Client: The target is a chemotaxis protein from Oceanospirillaceae, possibly just one domain of it.

Its sequence is: MNNAMKTLAEMLDVEHSTMPREALAEKVCEEAIDELVRINRMLAQCARDIDSSRSAFNQLEENTLALKASVNGIFDKFVLRVD

The starting minibinder is: MSEKEVKEKIKEIIEELKEVGEFIKKNEKKGKKPVPYYLQKYPELLASLIRLVLDVEDEEEFDKLFETILDGYKFAREVAKKLLKNSKKEKKKQ

This is the structural model for those sequences.
């Protein structure tokens, strides 16, 4: 029994004490691929969440700058200045 | 796919895994933000490697490749755990 295969089976919660080597290898590989696909999907979701948060922050900055400009414009009309 | 093509592809994937893994480690060490492309590339490459290793007939080569798979899987899990921890922190701040 390959020690790396046994270790990976244990990390993946694959029963390995009663399986022949070839069946165990196939099962461990299937489970590892499934887990890696789940990891990849999770990372993609995290990346999208980060991008969405960045976009929302950028929009807030633009809205804040526009509001400041509008407020300053009101003060100019009434000959009031805030430096 | 021929045995020669399988072995050539395996070599390519292992080299890419090394390059991507080193990039992820360097960015983490420097405290830089994760780069989504490389973080997703690593588990993708490793899954591709695993699919090819099942076609390897030589027992000694198979066993060596499984050691590489184990090391890569441990790394991928560690990276994912760290990213999940950071993601939870960012959501709480929102």

What is the site like?

Consultant: It is almost entirely helical. Target residues such as Leu8, Met11, Cys29, Ile33, Leu36 and Leu43 form a long nonpolar surface, with polar groups at Asn2, Arg21, Glu35 and Asn40. The binder lays its second and third helices against it. Every structure and binding outcome here is computed, and none is measured.

Client: Each trial edits the best binder so far, the parent. What does p.Leu70Pro do in trial 1?

Consultant: Predicted binding is greatly reduced, so the edit is dropped. Binder Leu70, in helix 3, rests against target Ala4, Thr7 and Leu8, whereas the proline variant cannot be placed reliably. Proline lacks the backbone NH that a helix needs, so it probably distorts the helix as well as removing leucine's packing.

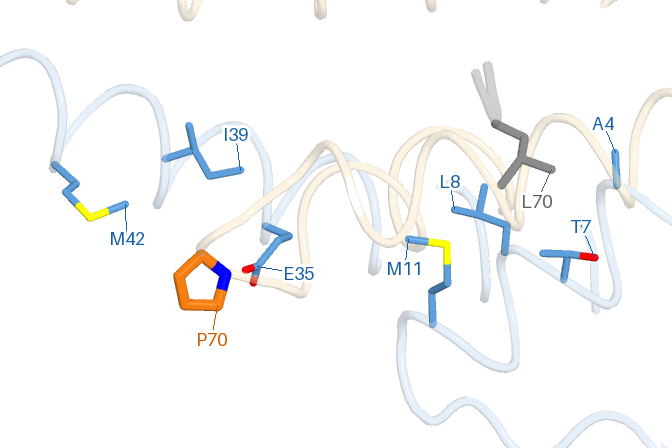
The p.Leu70Pro variant is laid onto the parent's pose, with the old side chain gray, the new one orange, and target residues including Ala4, Thr7 and Leu8 blue. Each close-up shows one of several predicted models, with close polar atoms joined by dashes; the text goes by what most predictions agree on, which may be fewer bonds.

Client: Trial 2 combines p.Pro43Tyr, p.Ala47Pro, p.Phe66Leu and p.Ala80Ser. How does it fare?

Consultant: Predicted binding is about unchanged, and the parent stays. In binder helix 2, Tyr43 extends to target Leu43, and Pro47 sits more snugly against target Ile33 and Leu36. In helix 3, the smaller Leu66 loses target Val28 and Cys29, while Ser80 only grazes target Ile39. Gains and losses may cancel.

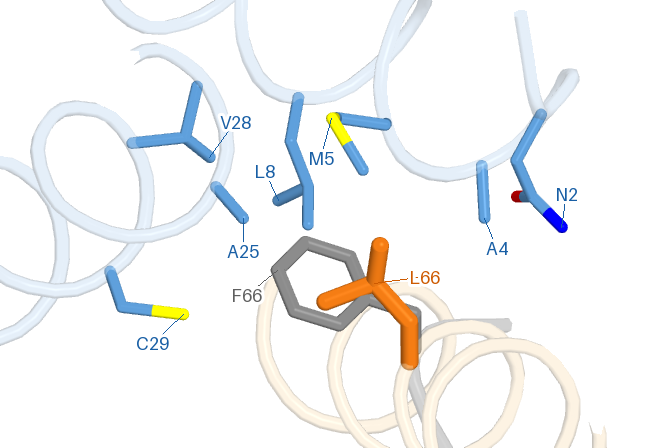
The p.Phe66Leu edit is shown with target Ala4, Met5, Leu8, Val28 and Cys29.

Client: What about p.Ile50Leu with p.Tyr73Phe in trial 3?

Consultant: The pair improves predicted binding and gives a new parent. Binder Leu50 in helix 2 keeps target Cys29 and Ile33, binder Phe73 in helix 3 keeps target Leu8, Met11, Leu12, Glu35 and Leu36, and both now reach target Ala32. Leucine's different branching and the removal of tyrosine's hydroxyl may suit this largely nonpolar patch, but neither edit can be credited alone.

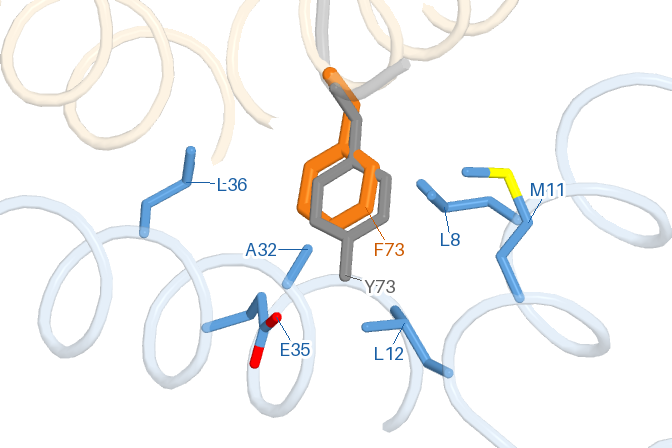
The p.Tyr73Phe edit is shown among target Leu8, Met11, Leu12, Ala32, Glu35 and Leu36.

Client: Trial 4 makes p.Glu67Asp and p.Gln94Leu. What follows?

Consultant: Predicted binding is essentially unchanged, and neither is kept. Binder position 67 in helix 3 stays acidic and only skims the target. At the binder's tail, leucine cannot make glutamine's hydrogen bond to target Ser53, which suggests that this bond contributes little.

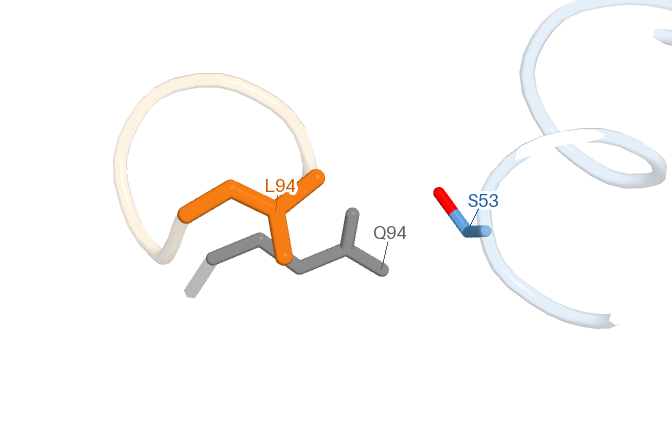
The p.Gln94Leu edit is shown beside target Ser53.

Client: And p.Ala80Ser alone, in trial 5?

Consultant: It leaves predicted binding much the same, so alanine stays. Either small side chain at this helix 3 position lies against target Ile39, and the added hydroxyl finds no evident partner on the target.

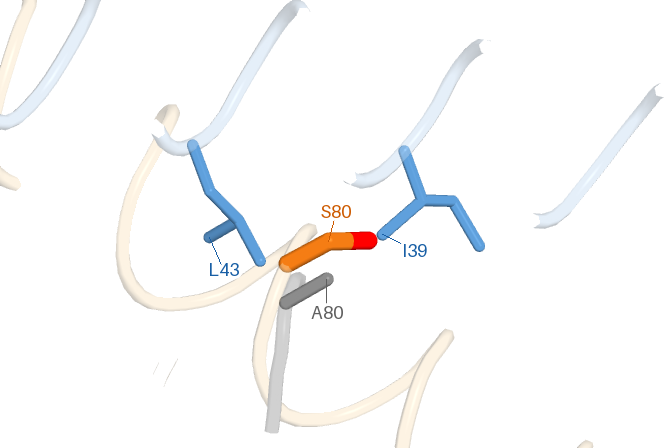
The p.Ala80Ser edit is shown with target Ile39 and Leu43.

Client: How does p.Arg77Lys do in trial 6?

Consultant: Predicted binding holds level, and the parent stands. In binder helix 3, arginine's packing against target Met11 gives way to a salt bridge from lysine to target Glu35. The two interactions seem to be of similar worth.

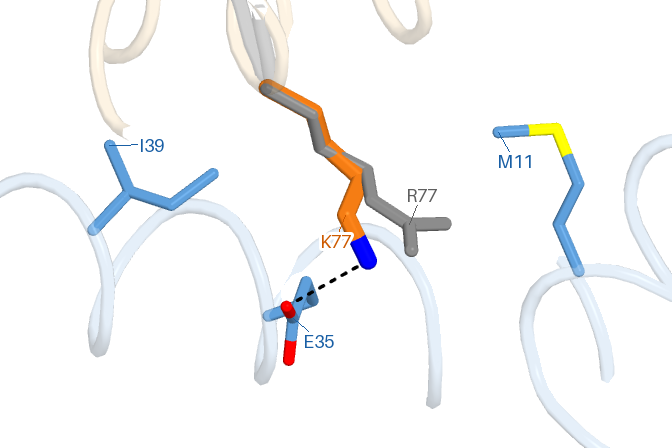
The p.Arg77Lys edit is shown near target Met11, Glu35 and Ile39.

Client: Trial 7 pairs p.Phe66Met with p.Ile69Val. What happens?

Consultant: There is little change in predicted binding, and both helix 3 edits are left behind. Binder Phe66 spans target Ala4, Met5, Leu8, Val28 and Cys29, of which methionine retains just Cys29. Either residue at binder position 69 merely brushes target Leu8. New contacts elsewhere, including a salt bridge from binder Lys33 to target Asp51, may offset the loss of the ring.

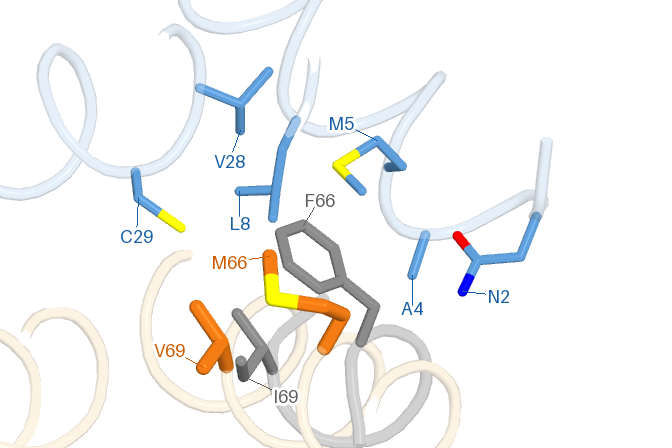
The p.Phe66Met and p.Ile69Val edits are shown with target Ala4, Met5, Leu8, Val28 and Cys29.

Client: Trial 8 brings p.Lys33Leu, p.Ala47Ile, p.Lys91Val and p.Gln94Asn. What is the result?

Consultant: Predicted binding is improved, and all four pass into the parent. Binder Lys33, in a loop, sits near the similarly charged target Arg54; leucine removes that charge and leans on target Ile50. In binder helix 2, Ile47 covers target Leu36 as well as Ile33. Meanwhile, binder Val91 gives up a salt bridge to target Asp49, and binder Asn94 loses the hydrogen bond to target Ser53. Less repulsion and fuller packing plausibly outweigh those losses, though each edit's share is unknown.

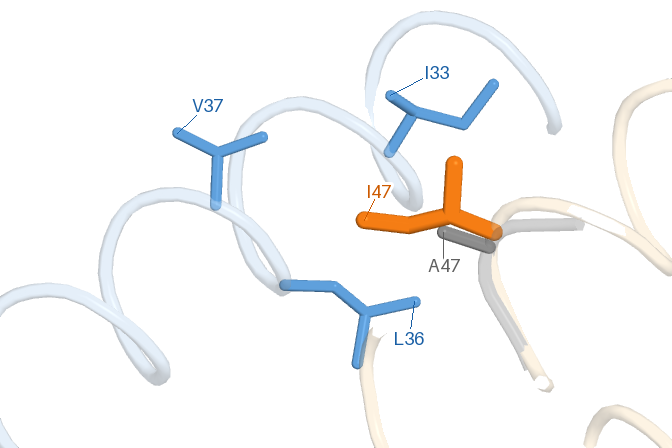
The p.Ala47Ile edit is shown against target Ile33, Leu36 and Val37.

Client: What comes of p.Ala80Ile and p.Asn94Gln in trial 9?

Consultant: Predicted binding stays about the same, so neither is adopted. The larger binder Ile80 settles onto target Ile39 and Leu43, but its neighbour Leu83 loses that same target leucine, so packing may simply be redistributed. Binder position 94 has no lasting contact either way.

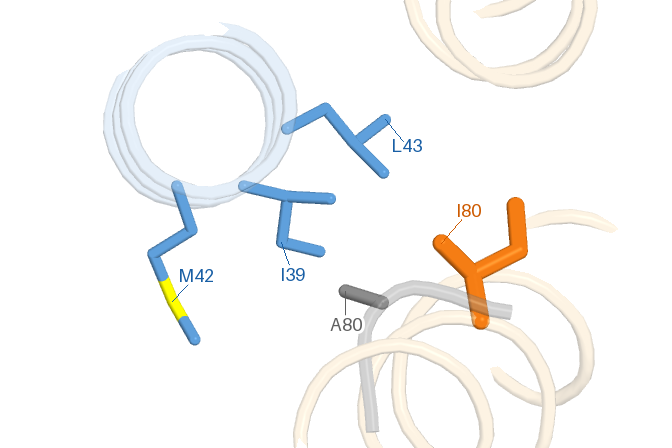
The p.Ala80Ile edit is shown with target Ile39, Met42 and Leu43.

Client: Trial 10 is p.Glu90Gln. How does it compare?

Consultant: Predicted binding is effectively unchanged, and the parent remains. Binder Glu90, late in helix 3, only grazes target Ile50, and glutamine holds no persistent contact. The charge here appears to matter little.

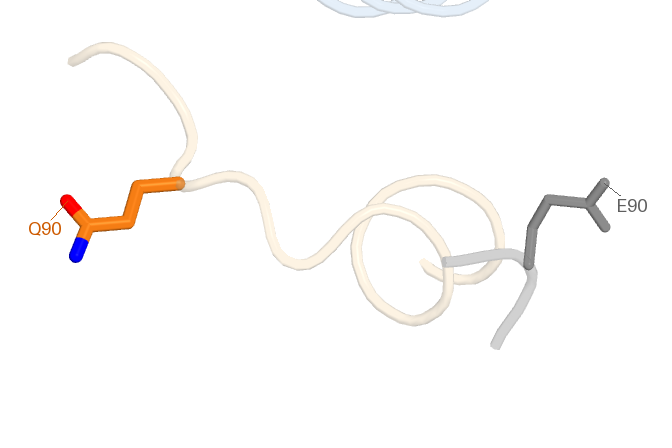
The p.Glu90Gln edit is shown with the parent laid onto the new pose and no target residue close enough to draw.

Client: And trial 11, with p.Ala80Ser and p.Ser87Ala?

Consultant: Together they leave predicted binding about level and are not retained. In helix 3, binder Ser80 meets target Ile39, and binder Ala87 brushes target Cys46, where serine has no stable contact. Binder Arg77 also gains a salt bridge to target Glu35 and a hydrogen bond to the backbone of target Met11. The contacts do not explain why these additions bring no benefit.

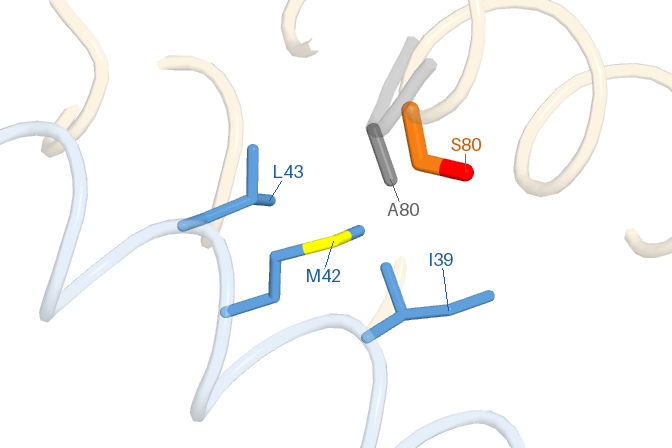
The p.Ala80Ser edit is shown beside target Ile39, Met42 and Leu43.

Client: Trial 12 has p.Asp63Asn and p.Ser87Phe. What do they do?

Consultant: Predicted binding is roughly unchanged, so the parent is kept. Binder Phe87 lays its ring across target Cys46, Asp49 and Ile50. Near the other end of helix 3, binder Asn63 loses aspartate's hydrogen bond and packing with target Asn2. One edit may be masking the other.

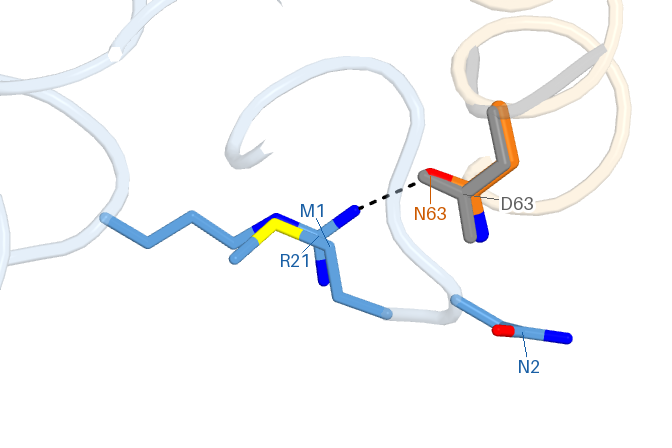
The p.Asp63Asn edit is shown with target Met1, Asn2 and Arg21.

Client: What about p.Glu90Gln with p.Asn94His in trial 13?

Consultant: No real shift appears in predicted binding, and neither carries forward. Binder position 90 skims target Ile50 before and after, while the tail residue remains without a regular partner. Both seem peripheral.

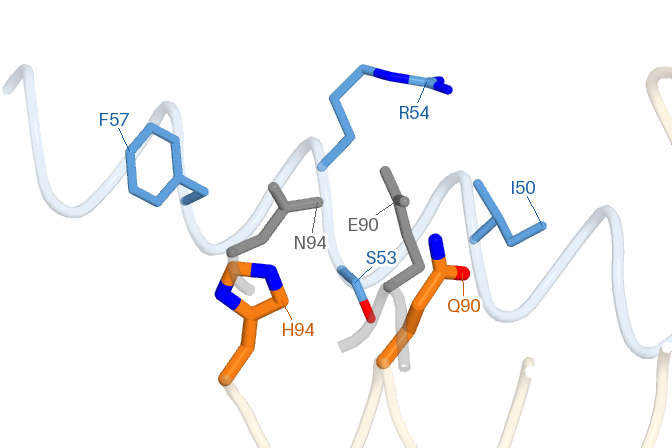
The p.Glu90Gln and p.Asn94His edits are shown with target Ile50, Ser53, Arg54 and Phe57.

Client: Trial 14 combines p.Phe66Tyr and p.Phe73Arg. How does that fare?

Consultant: Predicted binding is sharply reduced, and both are discarded. In the parent, binder Phe66 covers target Met5, Leu8, Val28 and Cys29, while binder Phe73 nestles in the patch around target Leu12, Ala32 and Leu36. The variant has no trustworthy placement. Burying arginine's charge is a likely cause, even with target Glu35 nearby, but the new tyrosine hydroxyl could contribute too.

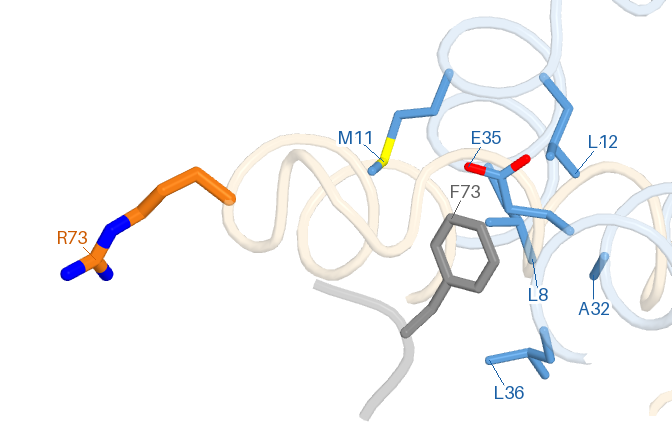
The p.Phe73Arg edit is shown with the variant laid onto the parent's pose, among target Leu8, Met11, Leu12, Ala32, Glu35 and Leu36.

Client: Trial 15 makes p.Ile47Val, p.Phe62Lys, p.Leu70Phe and p.Leu84Gly. What happens?

Consultant: This set reduces predicted binding, so the parent stays. Binder Val47 keeps isoleucine's partners, but Lys62 and Gly84 in helix 3 lose their light target contacts. The bulkier binder Phe70 trades target Ala4 for Met11, while binder Lys74 loses target Met11 and binder Phe66 loses target Leu8 and Val28. Crowding by the ring, lysine's charge near target Arg21 or a helix loosened by glycine could each play a part.

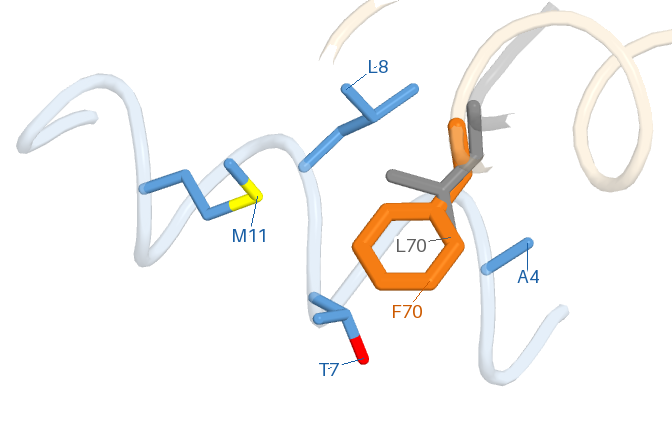
The p.Leu70Phe edit is shown with target Ala4, Thr7, Leu8 and Met11.

Client: What does p.Phe62Gln do in trial 16?

Consultant: Predicted binding is improved, and this becomes the parent. Binder Phe62, early in helix 3, makes only glancing contact with target Asn2, Met5 and Ala25. Glutamine instead forms a hydrogen bond with target Arg21. Binder Phe66 also gains target Ala25 while losing Leu8 and Val28. A neutral hydrogen-bond acceptor probably suits the arginine better than a loosely held ring does, and the lysine in trial 15 cannot play that role.

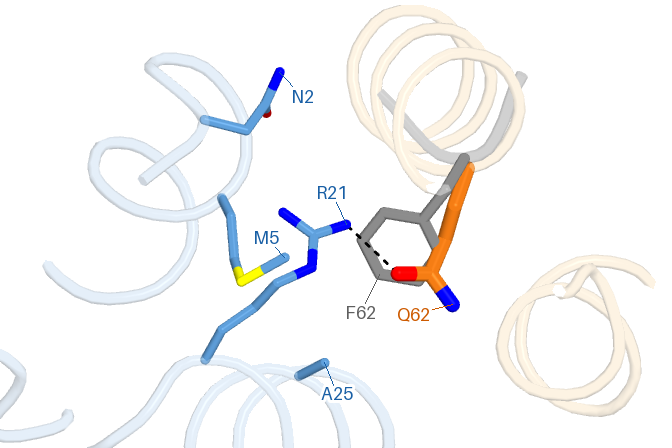
The p.Phe62Gln edit is shown with target Asn2, Met5, Arg21 and Ala25.

Client: Trial 17 brings p.Pro36Gly, p.Gln40Tyr, p.Leu46Trp and p.Arg51Val. What is the result?

Consultant: Predicted binding is greatly reduced, and none of these helix 2 edits is kept. Binder Gln40 hydrogen-bonds with target Asn40 and lies against Leu43 and Ala44, while binder Pro36 rests on target Ala47. Neither replacement holds a contact, and binder Pro43 also loses target Leu36 and Asn40. Binder Trp46 still meets target Leu36, and binder Val51, like the arginine, only grazes target Ile33. The start of the helix seems to lose its seating, though no single edit can be blamed.

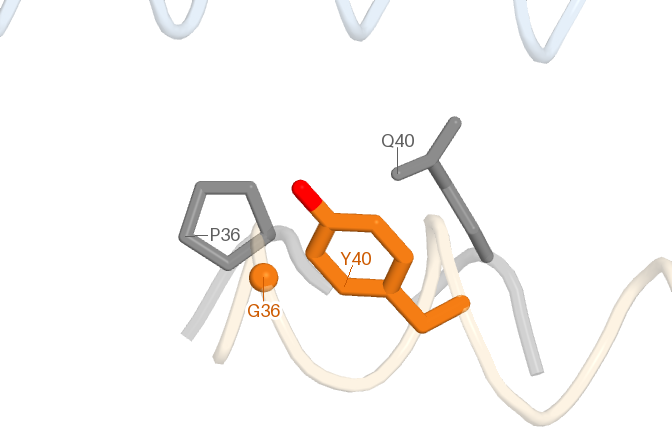
The p.Gln40Tyr and p.Pro36Gly edits are shown with the parent laid onto the new pose and no target residue close enough to draw.

Client: Which design is best overall?

Consultant: The one from trial 16, with a confidently modelled interface and predicted binding greatly improved over the start. It carries p.Lys33Leu, p.Ala47Ile, p.Ile50Leu, p.Phe62Gln, p.Tyr73Phe, p.Lys91Val and p.Gln94Asn.

Its sequence is: MSEKEVKEKIKEIIEELKEVGEFIKKNEKKGKLPVPYYLQKYPELLISLLRLVLDVEDEEEQDKLFETILDGFKFAREVAKKLLKNSKKEVKKN

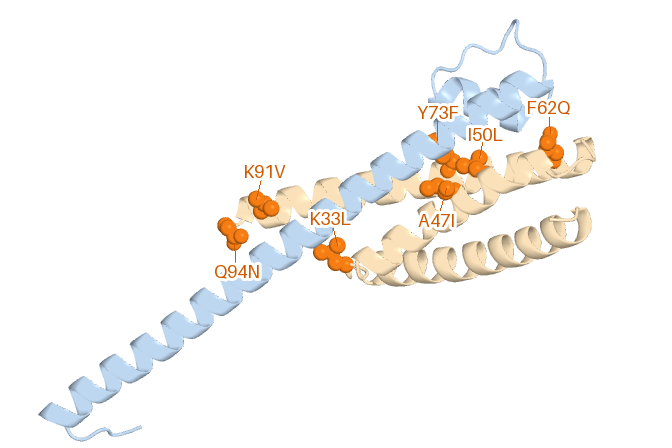
The whole final complex is shown with the target pale blue, the binder pale orange, and side chains that differ from the start as orange spheres.

Client: So what does this target want from a binder?

Consultant: The predictions favor a nonpolar core carried on two intact helices. Binder Leu46, Ile47, Leu50 and Leu54 supply aliphatic packing along the target from Ala25 to Val37. Binder Phe66, Leu70 and Phe73 cover the adjoining surface around target Met5, Leu8 and Met11, with some latitude for leucine or methionine at binder position 66.

Around that core, they favor matched polar groups: binder Gln40 against target Asn40, and binder Gln62 with the acidic Glu59 and Asp63 around target Arg21. Binder position 80 accepts alanine, serine or isoleucine, while positions 90 and 94 seem to offer little.

They argue against proline at binder position 70. With less certainty, because those edits come in groups, they also disfavor a charge at 73, a positive residue beside target Arg54 or Arg21, and replacing binder Pro36 and Gln40 with residues that give up their contacts.